Biochemist: The target is archaeal 50S ribosomal protein L18e, and the binder is a nanobody.

Target sequence: MEKMKHGPENIQTLKLVTKLNKKKGLWRRVSEILCASRRRRPEMNVGRLARVTKAGDIAVLPGKLLSGGEIGHAVTIGCMGASAAAKKKVEAAKGKVVALAVLFEKHADGKGVRLLK

Starting nanobody: QVQLVESGGGLVQAGGSLRLSCVVSGSISGPNILGWYRQAPGKQRELVAAIIGNDRLVYVDSVKGRFTISKDNAKKTVYLQMNSLKPEDTADYFCNLELIGRGSRDVWGQGTQVTVSS

Computed backbone of the complex, before any changes:
Amino acid sequence: MEKMKHGPENIQTLKLVTKLNKKKGLWRRVSEILCASRRRRPEMNVGRLARVTKAGDIAVLPGKLLSGGEIGHAVTIGCMGASAAAKKKVEAAKGKVVALAVLFEKHADGKGVRLLK
Amino acid sequence: QVQLVESGGGLVQAGGSLRLSCVVSGSISGPNILGWYRQAPGKQRELVAAIIGNDRLVYVDSVKGRFTISKDNAKKTVYLQMNSLKPEDTADYFCNLELIGRGSRDVWGQGTQVTVSS
Repeated sequence: MEKMKHGPENIQTLKLVTKLNKKKGLWRRVSEILCASRRRRPEMNVGRLARVTKAGDIAVLPGKLLSGGEIGHAVTIGCMGASAAAKKKVEAAKGKVVALAVLFEKHADGKGVRLLK
Repeated sequence: QVQLVESGGGLVQAGGSLRLSCVVSGSISGPNILGWYRQAPGKQRELVAAIIGNDRLVYVDSVKGRFTISKDNAKKTVYLQMNSLKPEDTADYFCNLELIGRGSRDVWGQGTQVTVSS
């Protein structure tokens, strides 16, 4: 593609952004983050996830979960990606890492979901 | 008020090419998705190609390698270059602008017909 630095994007990302944009509040804010430059998507280590959440929290990270640090309590987190090591750490603490789209389908009204950046 | 006006449709032989244009009038600010959709008789409108946030391109599988979406920011125009056209590409083609976030809304053009003869 001439004069664009980025190549093709996944059609599922487009479908997700469009769905989220039809909501108000949290999910619409998530759609803004996903629509912006890929470089501006947040990245968060598991250690920071532990510091900003409590047991039982449901969170969305419109970006990548990285494996640095440790987590000792259960969090359900929806994200665009997670390293294998990050996923293992969250699961070892009895949490779950799910695709962002899966979290949206379960919590479409956004109630009780925390937006992480 | 944003308006979209498509042009460039017409009748073309299979294997031929057409270039569709979509002129955007009005102001766009903030994150957005500009795209081309098509609707064949009796079918639902479907995505063809889109540009997310000025730099990420999406194509449906049936048009990859044959169609190219692009835009000219100075002319406020989105293009769809359609090569190696097939009868299955026959449809009404619509330009779409989706504004993302606060002030979100969905704007459609009136469409331009593409007919590919065998």

How does it sit?

Structural biologist: Each effect comes from a prediction model's scoring of the interface, so structures and outcomes alike are computed, not measured. Numbering is sequential along each chain, with no antibody scheme.

The nanobody's Ile33, Leu47, Ile52 and Val58 gather around the target's helical Leu14. In CDR2, Arg56 hydrogen-bonds to the target backbone from Leu34 to Ala36. In CDR3, Ile100 lies against target Val17 and Cys35, while its neighbors hydrogen-bond to target Asn21. This is our first template, the running best on which substitutions are made.

Biochemist: What do L99Y and G101A do in round one?

Structural biologist: They are predicted to be very harmful. Both original residues hydrogen-bond through their backbones to target Asn21. The variant cannot be placed reliably, so contacts cannot tell us which substitution is responsible.

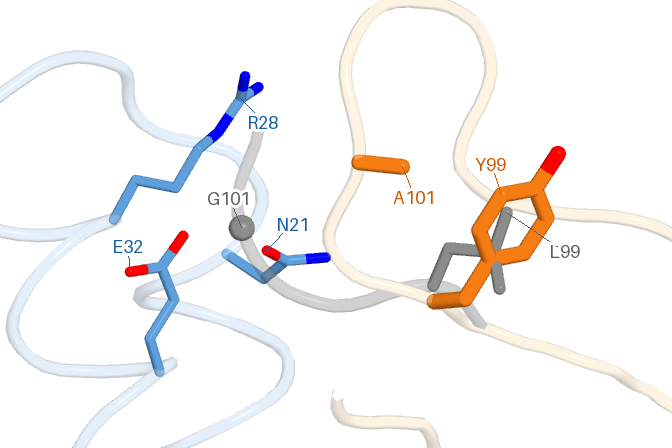
G101A and L99Y are overlaid on the earlier pose, with old side chains gray, new ones orange, and target Asn21, Arg28 and Glu32 blue. Each close-up shows one of several predicted models, with close polar atoms joined by dashes; the discussion ignores those that don't recur across predictions.

Biochemist: And S104G?

Structural biologist: It is predicted to be harmless, with no real gain, so the template stays. Serine hydrogen-bonds to target Asn21 and rests against Arg28, whereas glycine only grazes Asn21. This side chain seems dispensable.

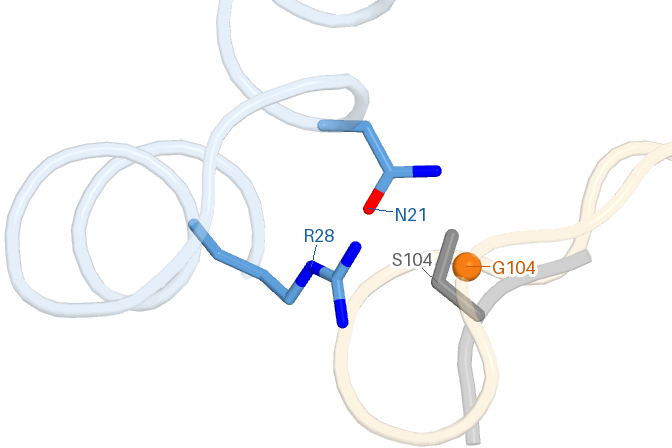
S104G is shown beside target Asn21 and Arg28.

Biochemist: What about D55L?

Structural biologist: That is computed to be unfavorable. Aspartate rests on target His6, but leucine makes only glancing contacts. Although binder Asn54 gains target Ser37, binder Arg56 loses its hydrogen bonds to the target backbone. Asp55 may help position its loop.

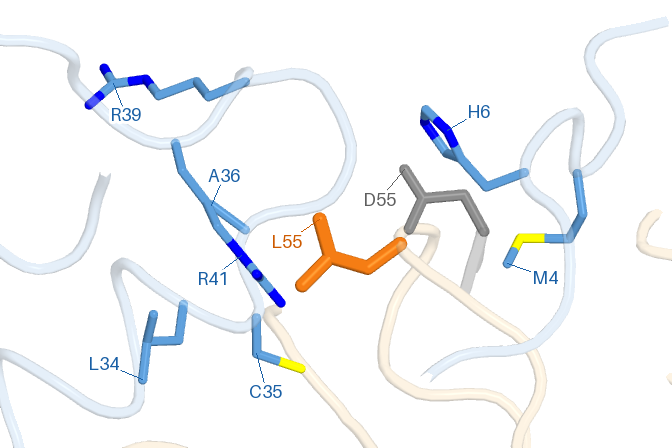
D55L is shown near target His6, Leu34 and Ala36, with the old binder overlaid on the new pose.

Biochemist: How does I51F fare?

Structural biologist: It is superior by the score and enters the template. Isoleucine has no consistent target contact, while phenylalanine meets target His6, probably because its ring reaches farther. Binder Ile52 also picks up target Val17.

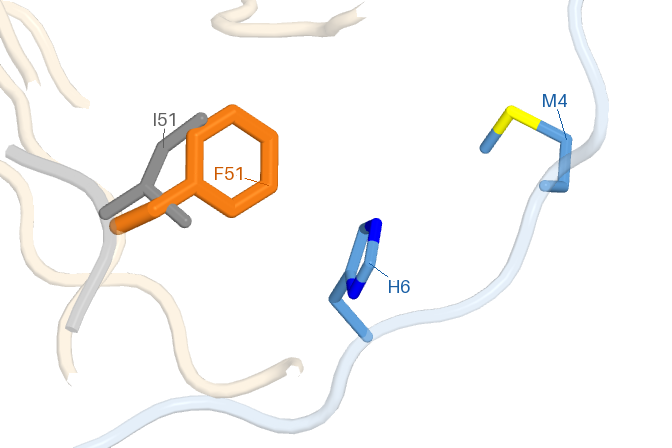
I51F is shown with target Met4 and His6.

Biochemist: What happens with G53V?

Structural biologist: The design is far less likely to bind, by the model. Glycine just brushes target Cys35; valine presses against it, and binder Ile52 loses target Val17. I infer that the loop accommodates a side chain poorly here, even one that adds contact.

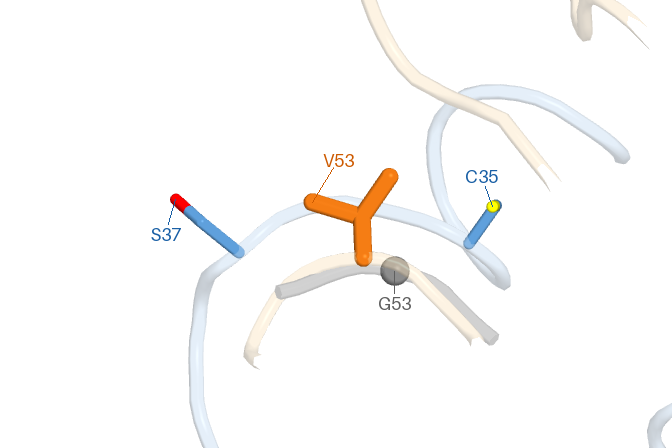
G53V appears beside target Cys35 and Ser37.

Biochemist: Round six pairs V58E with G101N. The result?

Structural biologist: Far inferior by the score. In the template, Val58 contacts target Glu9, Ile11 and Leu14, and Gly101 hydrogen-bonds to target Asn21. The variant has no dependable pose. A carboxylate could suit that greasy, partly acidic patch badly, but neither substitution is isolated.

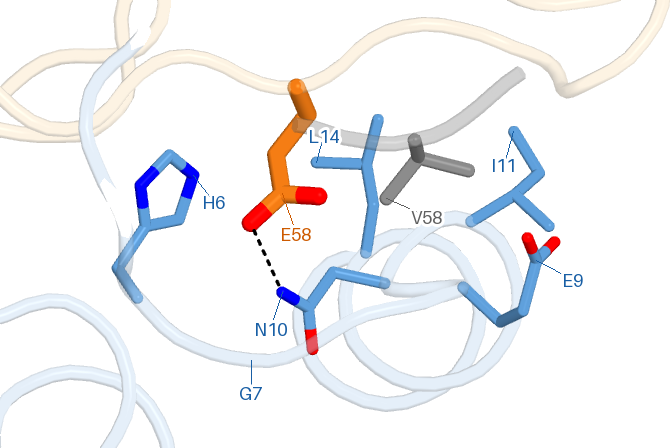
V58E is shown with target Glu9, Ile11 and Leu14.

Biochemist: And R56M, E98K and D106E together?

Structural biologist: They are predicted to be helpful, and all three are carried forward. Arg56 has a salt bridge to target Glu9 and hydrogen bonds to the target backbone, but sits near the target's positive Arg41. Methionine instead nestles against target Asn10 and Arg38, possibly relieving repulsion. Lys98 keeps contact with target Thr18 without glutamate's hydrogen bonds to Thr18 and Asn21. Binder position 106 has no steady contact either way.

CDR2 also rearranges: Leu57 trades its backbone pairing with target Glu9 for Lys5, and Asp55 now hydrogen-bonds to target Ser37 and Arg38. No single substitution can take the credit.

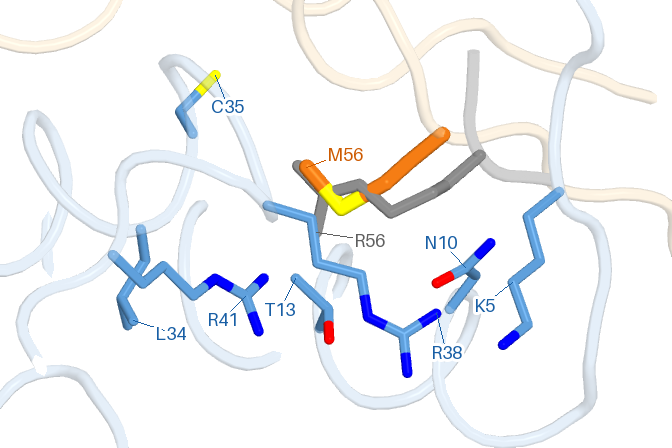
R56M is shown among target Asn10, Arg38 and Arg41.

Biochemist: What comes of D55V with I100T?

Structural biologist: The pair is computed to be strongly unfavorable. Valine cannot make aspartate's hydrogen bonds to target Ser37 and Arg38. The smaller, more polar threonine keeps target Asn21 and Cys35 but loses Val17 and Ser31. Either loss could matter, and new contacts elsewhere do not compensate.

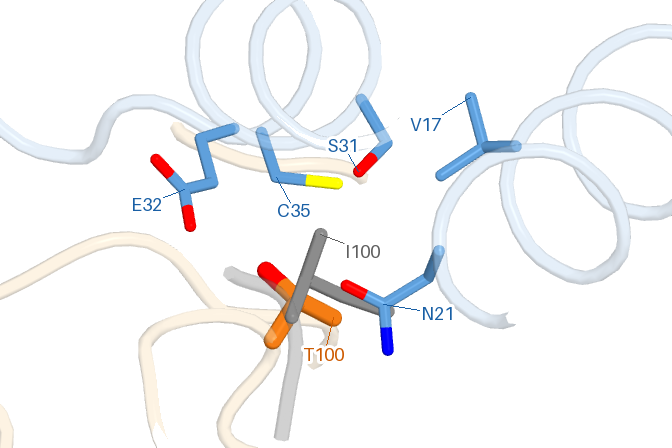
I100T appears with target Val17, Asn21, Ser31 and Cys35.

Biochemist: How about F51Y and D55P?

Structural biologist: They are inferior by the score. Phe51, which lies against target Met4 in this template, gives way to a tyrosine with no stable contact. Proline likewise disengages, giving up aspartate's hydrogen bonds, and binder Ile52 loses target Cys35.

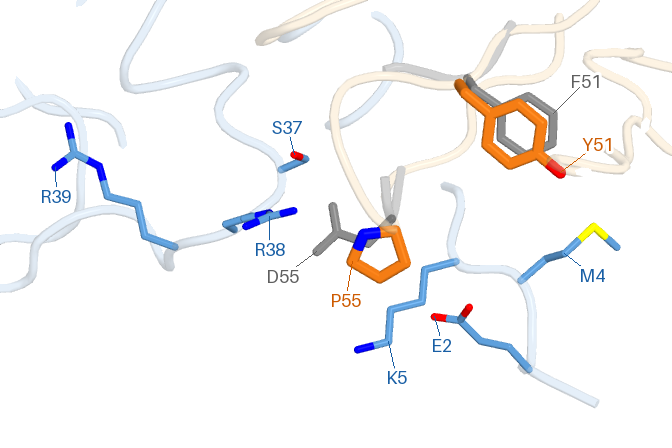
D55P and F51Y are shown with target Met4, Ser37 and Arg38.

Biochemist: Round ten brings G53Q, D55G and S104V. What follows?

Structural biologist: The combination is predicted to be very harmful. It removes the side chains that hydrogen-bond to target Ser37, Arg38 and Asn21, and adds bulk where glycine skims target Cys35 and Ala36. With no trustworthy pose, the cause stays uncertain.

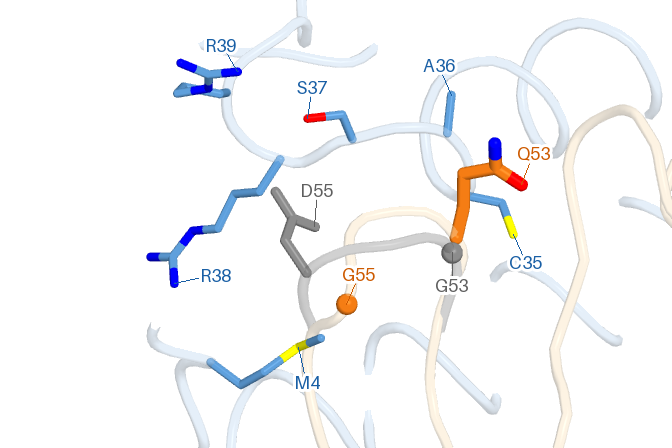
D55G and G53Q are overlaid on the earlier pose near target Cys35, Ser37 and Arg38.

Biochemist: And M56Y alone?

Structural biologist: It makes the design less likely to bind, by the model. Tyrosine keeps methionine's contacts with target Asn10 and Arg38, reaches Lys5 and adds a hydrogen bond to Arg38. The contacts do not explain the decline.

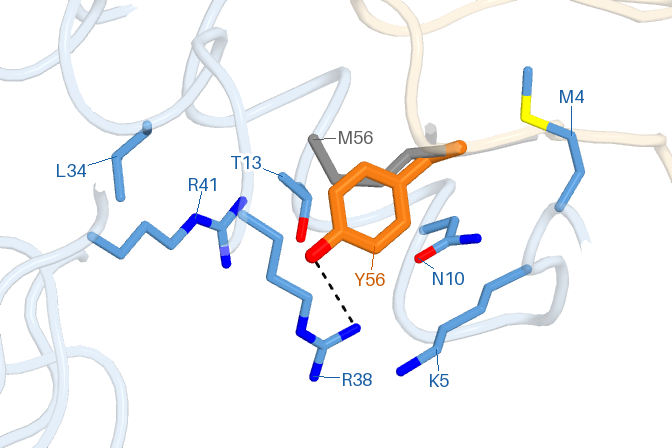
M56Y is shown beside target Lys5, Asn10 and Arg38.

Biochemist: What of G53S, L57Y and S104L?

Structural biologist: Together they are far inferior by the score. Ser53 sits against target Ala36, and Leu104 exchanges serine's bond to target Asn21 for contact with Lys22. Leu57 pairs with the backbone of target Lys5, but Tyr57 pairs with target Gly7 and Glu9. This shifted alignment may be costly, as binder Pro31, Ile33 and Ile52 also lose contacts.

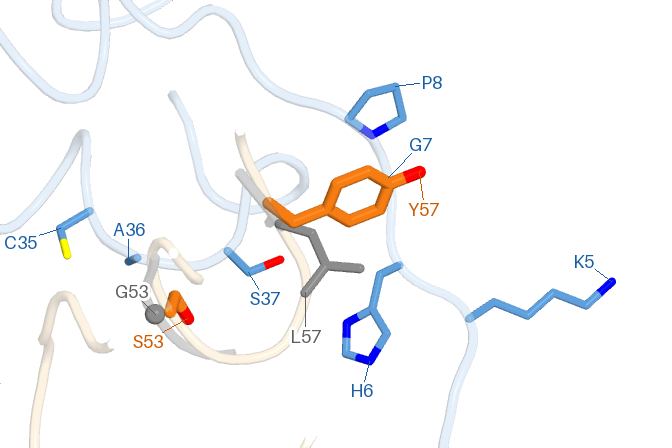
L57Y and G53S appear with target Lys5, Gly7 and Ala36.

Biochemist: What do I52M and N54R do?

Structural biologist: They are computed to be favorable, and both join the template. Met52 retains isoleucine's contacts with target Thr13, Leu14 and Cys35, though not Asn10. Where Asn54 hardly reaches the target, Arg54 pairs with the backbone of target Ala36 and leans on Ser37, despite the target's Arg40 nearby. Binder Gly53 and Asp55 gain hydrogen bonds to the target backbone at Cys35 and Arg39, respectively. The benefit plausibly comes from a better-seated loop.

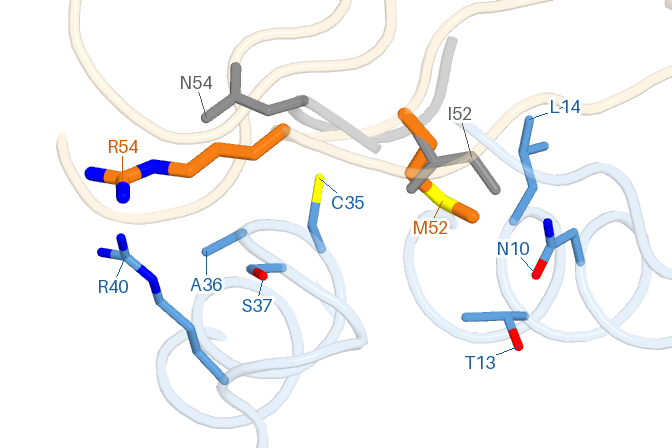
I52M and N54R are shown with target Leu14, Cys35, Ala36 and Arg40.

Biochemist: And I33P, D55R and G101T?

Structural biologist: By the model, that variant is much less likely to bind. Pro33 keeps target Leu14 and adds Cys35, but Thr101 loses glycine's bond to target Asn21. Arg55 abandons aspartate's network, including a salt bridge to target Arg39, and pairs with the target's Lys5 backbone. Charge repulsion may contribute.

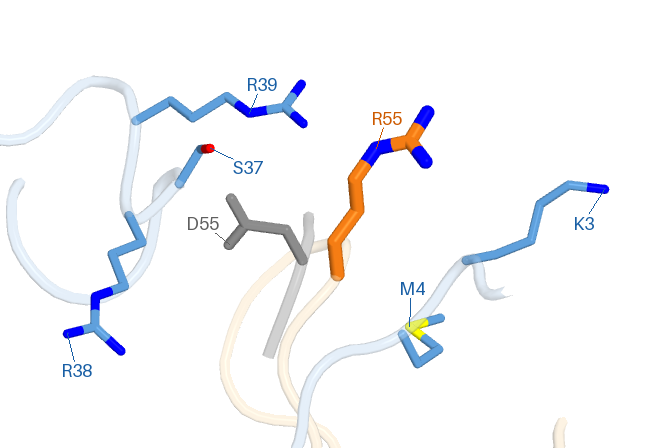
D55R is shown with target Ser37, Arg38 and Arg39.

Biochemist: How do R54G, Y59S and S104D fare?

Structural biologist: They are predicted to be harmful. Gly54 lets go of target Ala36 and Ser37, Ser59 lacks tyrosine's contact with target His6, and Asp104 loses serine's bond to target Asn21. Binder Leu47 also leaves target Ile11 and Leu14, so the loosening looks widespread.

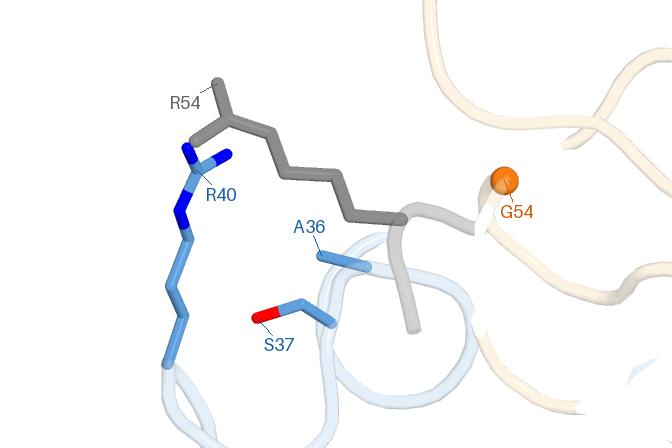
R54G appears beside target Ala36, Ser37 and Arg40.

Biochemist: What about D55P by itself?

Structural biologist: It is computed to be unfavorable. Aspartate engages target Ser37 through Arg39, while proline contacts only target Met4. Binder Met52 and Met56 also lose target Cys35. That fits Asp55 both complementing a basic loop and steadying its own neighbors.

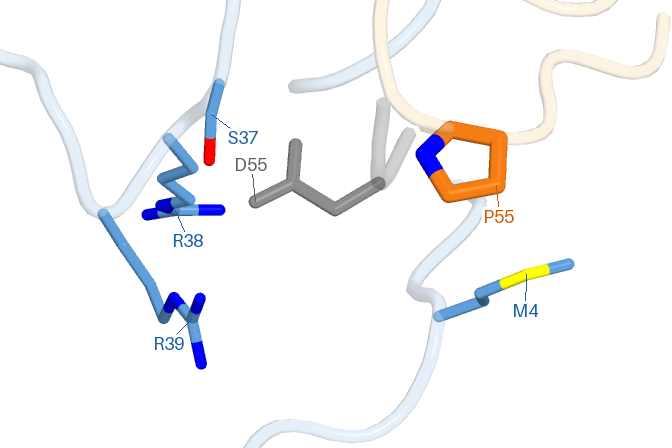
D55P is shown with target Met4, Ser37, Arg38 and Arg39.

Biochemist: Round seventeen combines P31S, G53S and K98E. With what effect?

Structural biologist: It is predicted to be severely harmful. In the template, Pro31 rests on target Glu32, Cys35 and Ala36, Gly53 pairs with the target's Cys35 backbone, and Lys98 touches target Thr18. No reliable placement emerges for the variant. Replacing Gly53 is suspect, given G53V, but remains unproven as the cause.

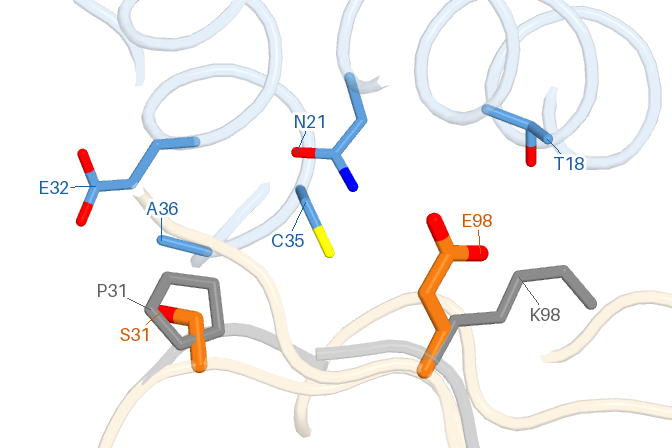
P31S and K98E are overlaid on the earlier pose near target Thr18, Glu32 and Cys35.

Biochemist: And R54E, M56R and G103N?

Structural biologist: That set is inferior by the score. Glu54 loses arginine's hold on target Ala36 and Ser37, and binder position 103 remains unengaged. Arg56 recovers its salt bridge to target Glu9 and its bonds to the target backbone, but lies near target Arg38 and Arg41. Binder Gly53 and Asp55 lose hydrogen bonds, suggesting that the two loop arrangements compete.

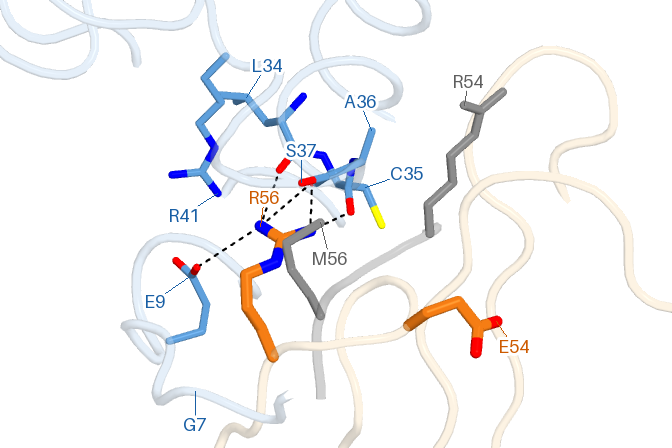
M56R and R54E are shown with target Glu9, Ala36 and Arg41.

Biochemist: What happens with D55Y, Y59D and G101Q?

Structural biologist: They are computed to be highly unfavorable. Tyr55 still bonds to the target's Arg38 backbone but cannot reproduce aspartate's salt bridge. Asp59 loses target His6, Gln101 loses the bond to target Asn21, and binder Gly53 unpairs from target Cys35. These effects cannot be separated.

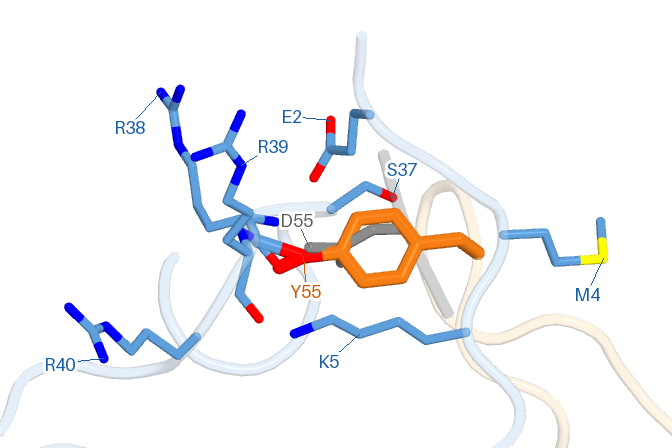
D55Y appears among target Met4, Ser37, Arg38 and Arg39.

Biochemist: Which design comes out best overall?

Structural biologist: The template from round thirteen, carrying I51F, I52M, N54R, R56M, E98K and D106E. It is far superior to the start by the score, and its interface is predicted with confidence.

Final sequence: QVQLVESGGGLVQAGGSLRLSCVVSGSISGPNILGWYRQAPGKQRELVAAFMGRDMLVYVDSVKGRFTISKDNAKKTVYLQMNSLKPEDTADYFCNLKLIGRGSREVWGQGTQVTVSS

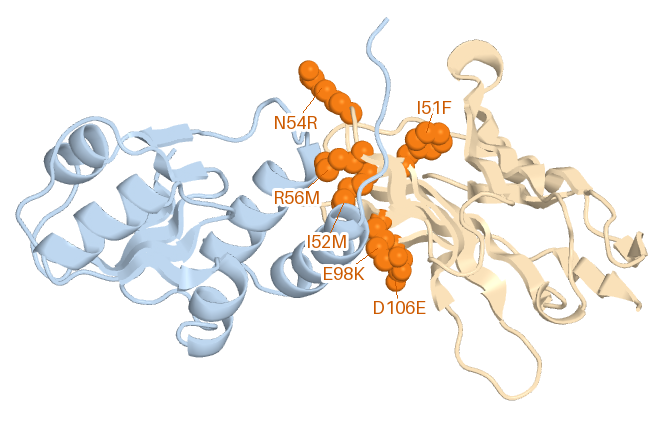
The final complex shows the target in pale blue and the binder in pale orange, with side chains that differ from the start as orange spheres.

Biochemist: So what does this target want from a binder?

Structural biologist: The predictions favor hydrophobic side chains against its helices: binder Ile33, Leu47, Met52 and Val58 around target Leu14, and binder Pro31 and Ile100 at target Cys35. Toward the target's N-terminal loop, phenylalanine is preferred to isoleucine at binder position 51, with Leu57 and Tyr59 alongside.

They also favor CDR2 lying closely along target Cys35 to Arg39. On the binder, that means glycine at 53, backbone pairing at 54, aspartate at 55 and a flexible, neutral methionine at 56. In CDR3, the backbones of Leu99 and Gly101 hold target Asn21, while the Ser104 side chain appears optional.

The predictions argue against bulk at binder position 53, replacing Asp55, or tyrosine at 56. Replacing Gly101 or making 58 or 100 polar also looks risky, although that evidence comes only from combined substitutions.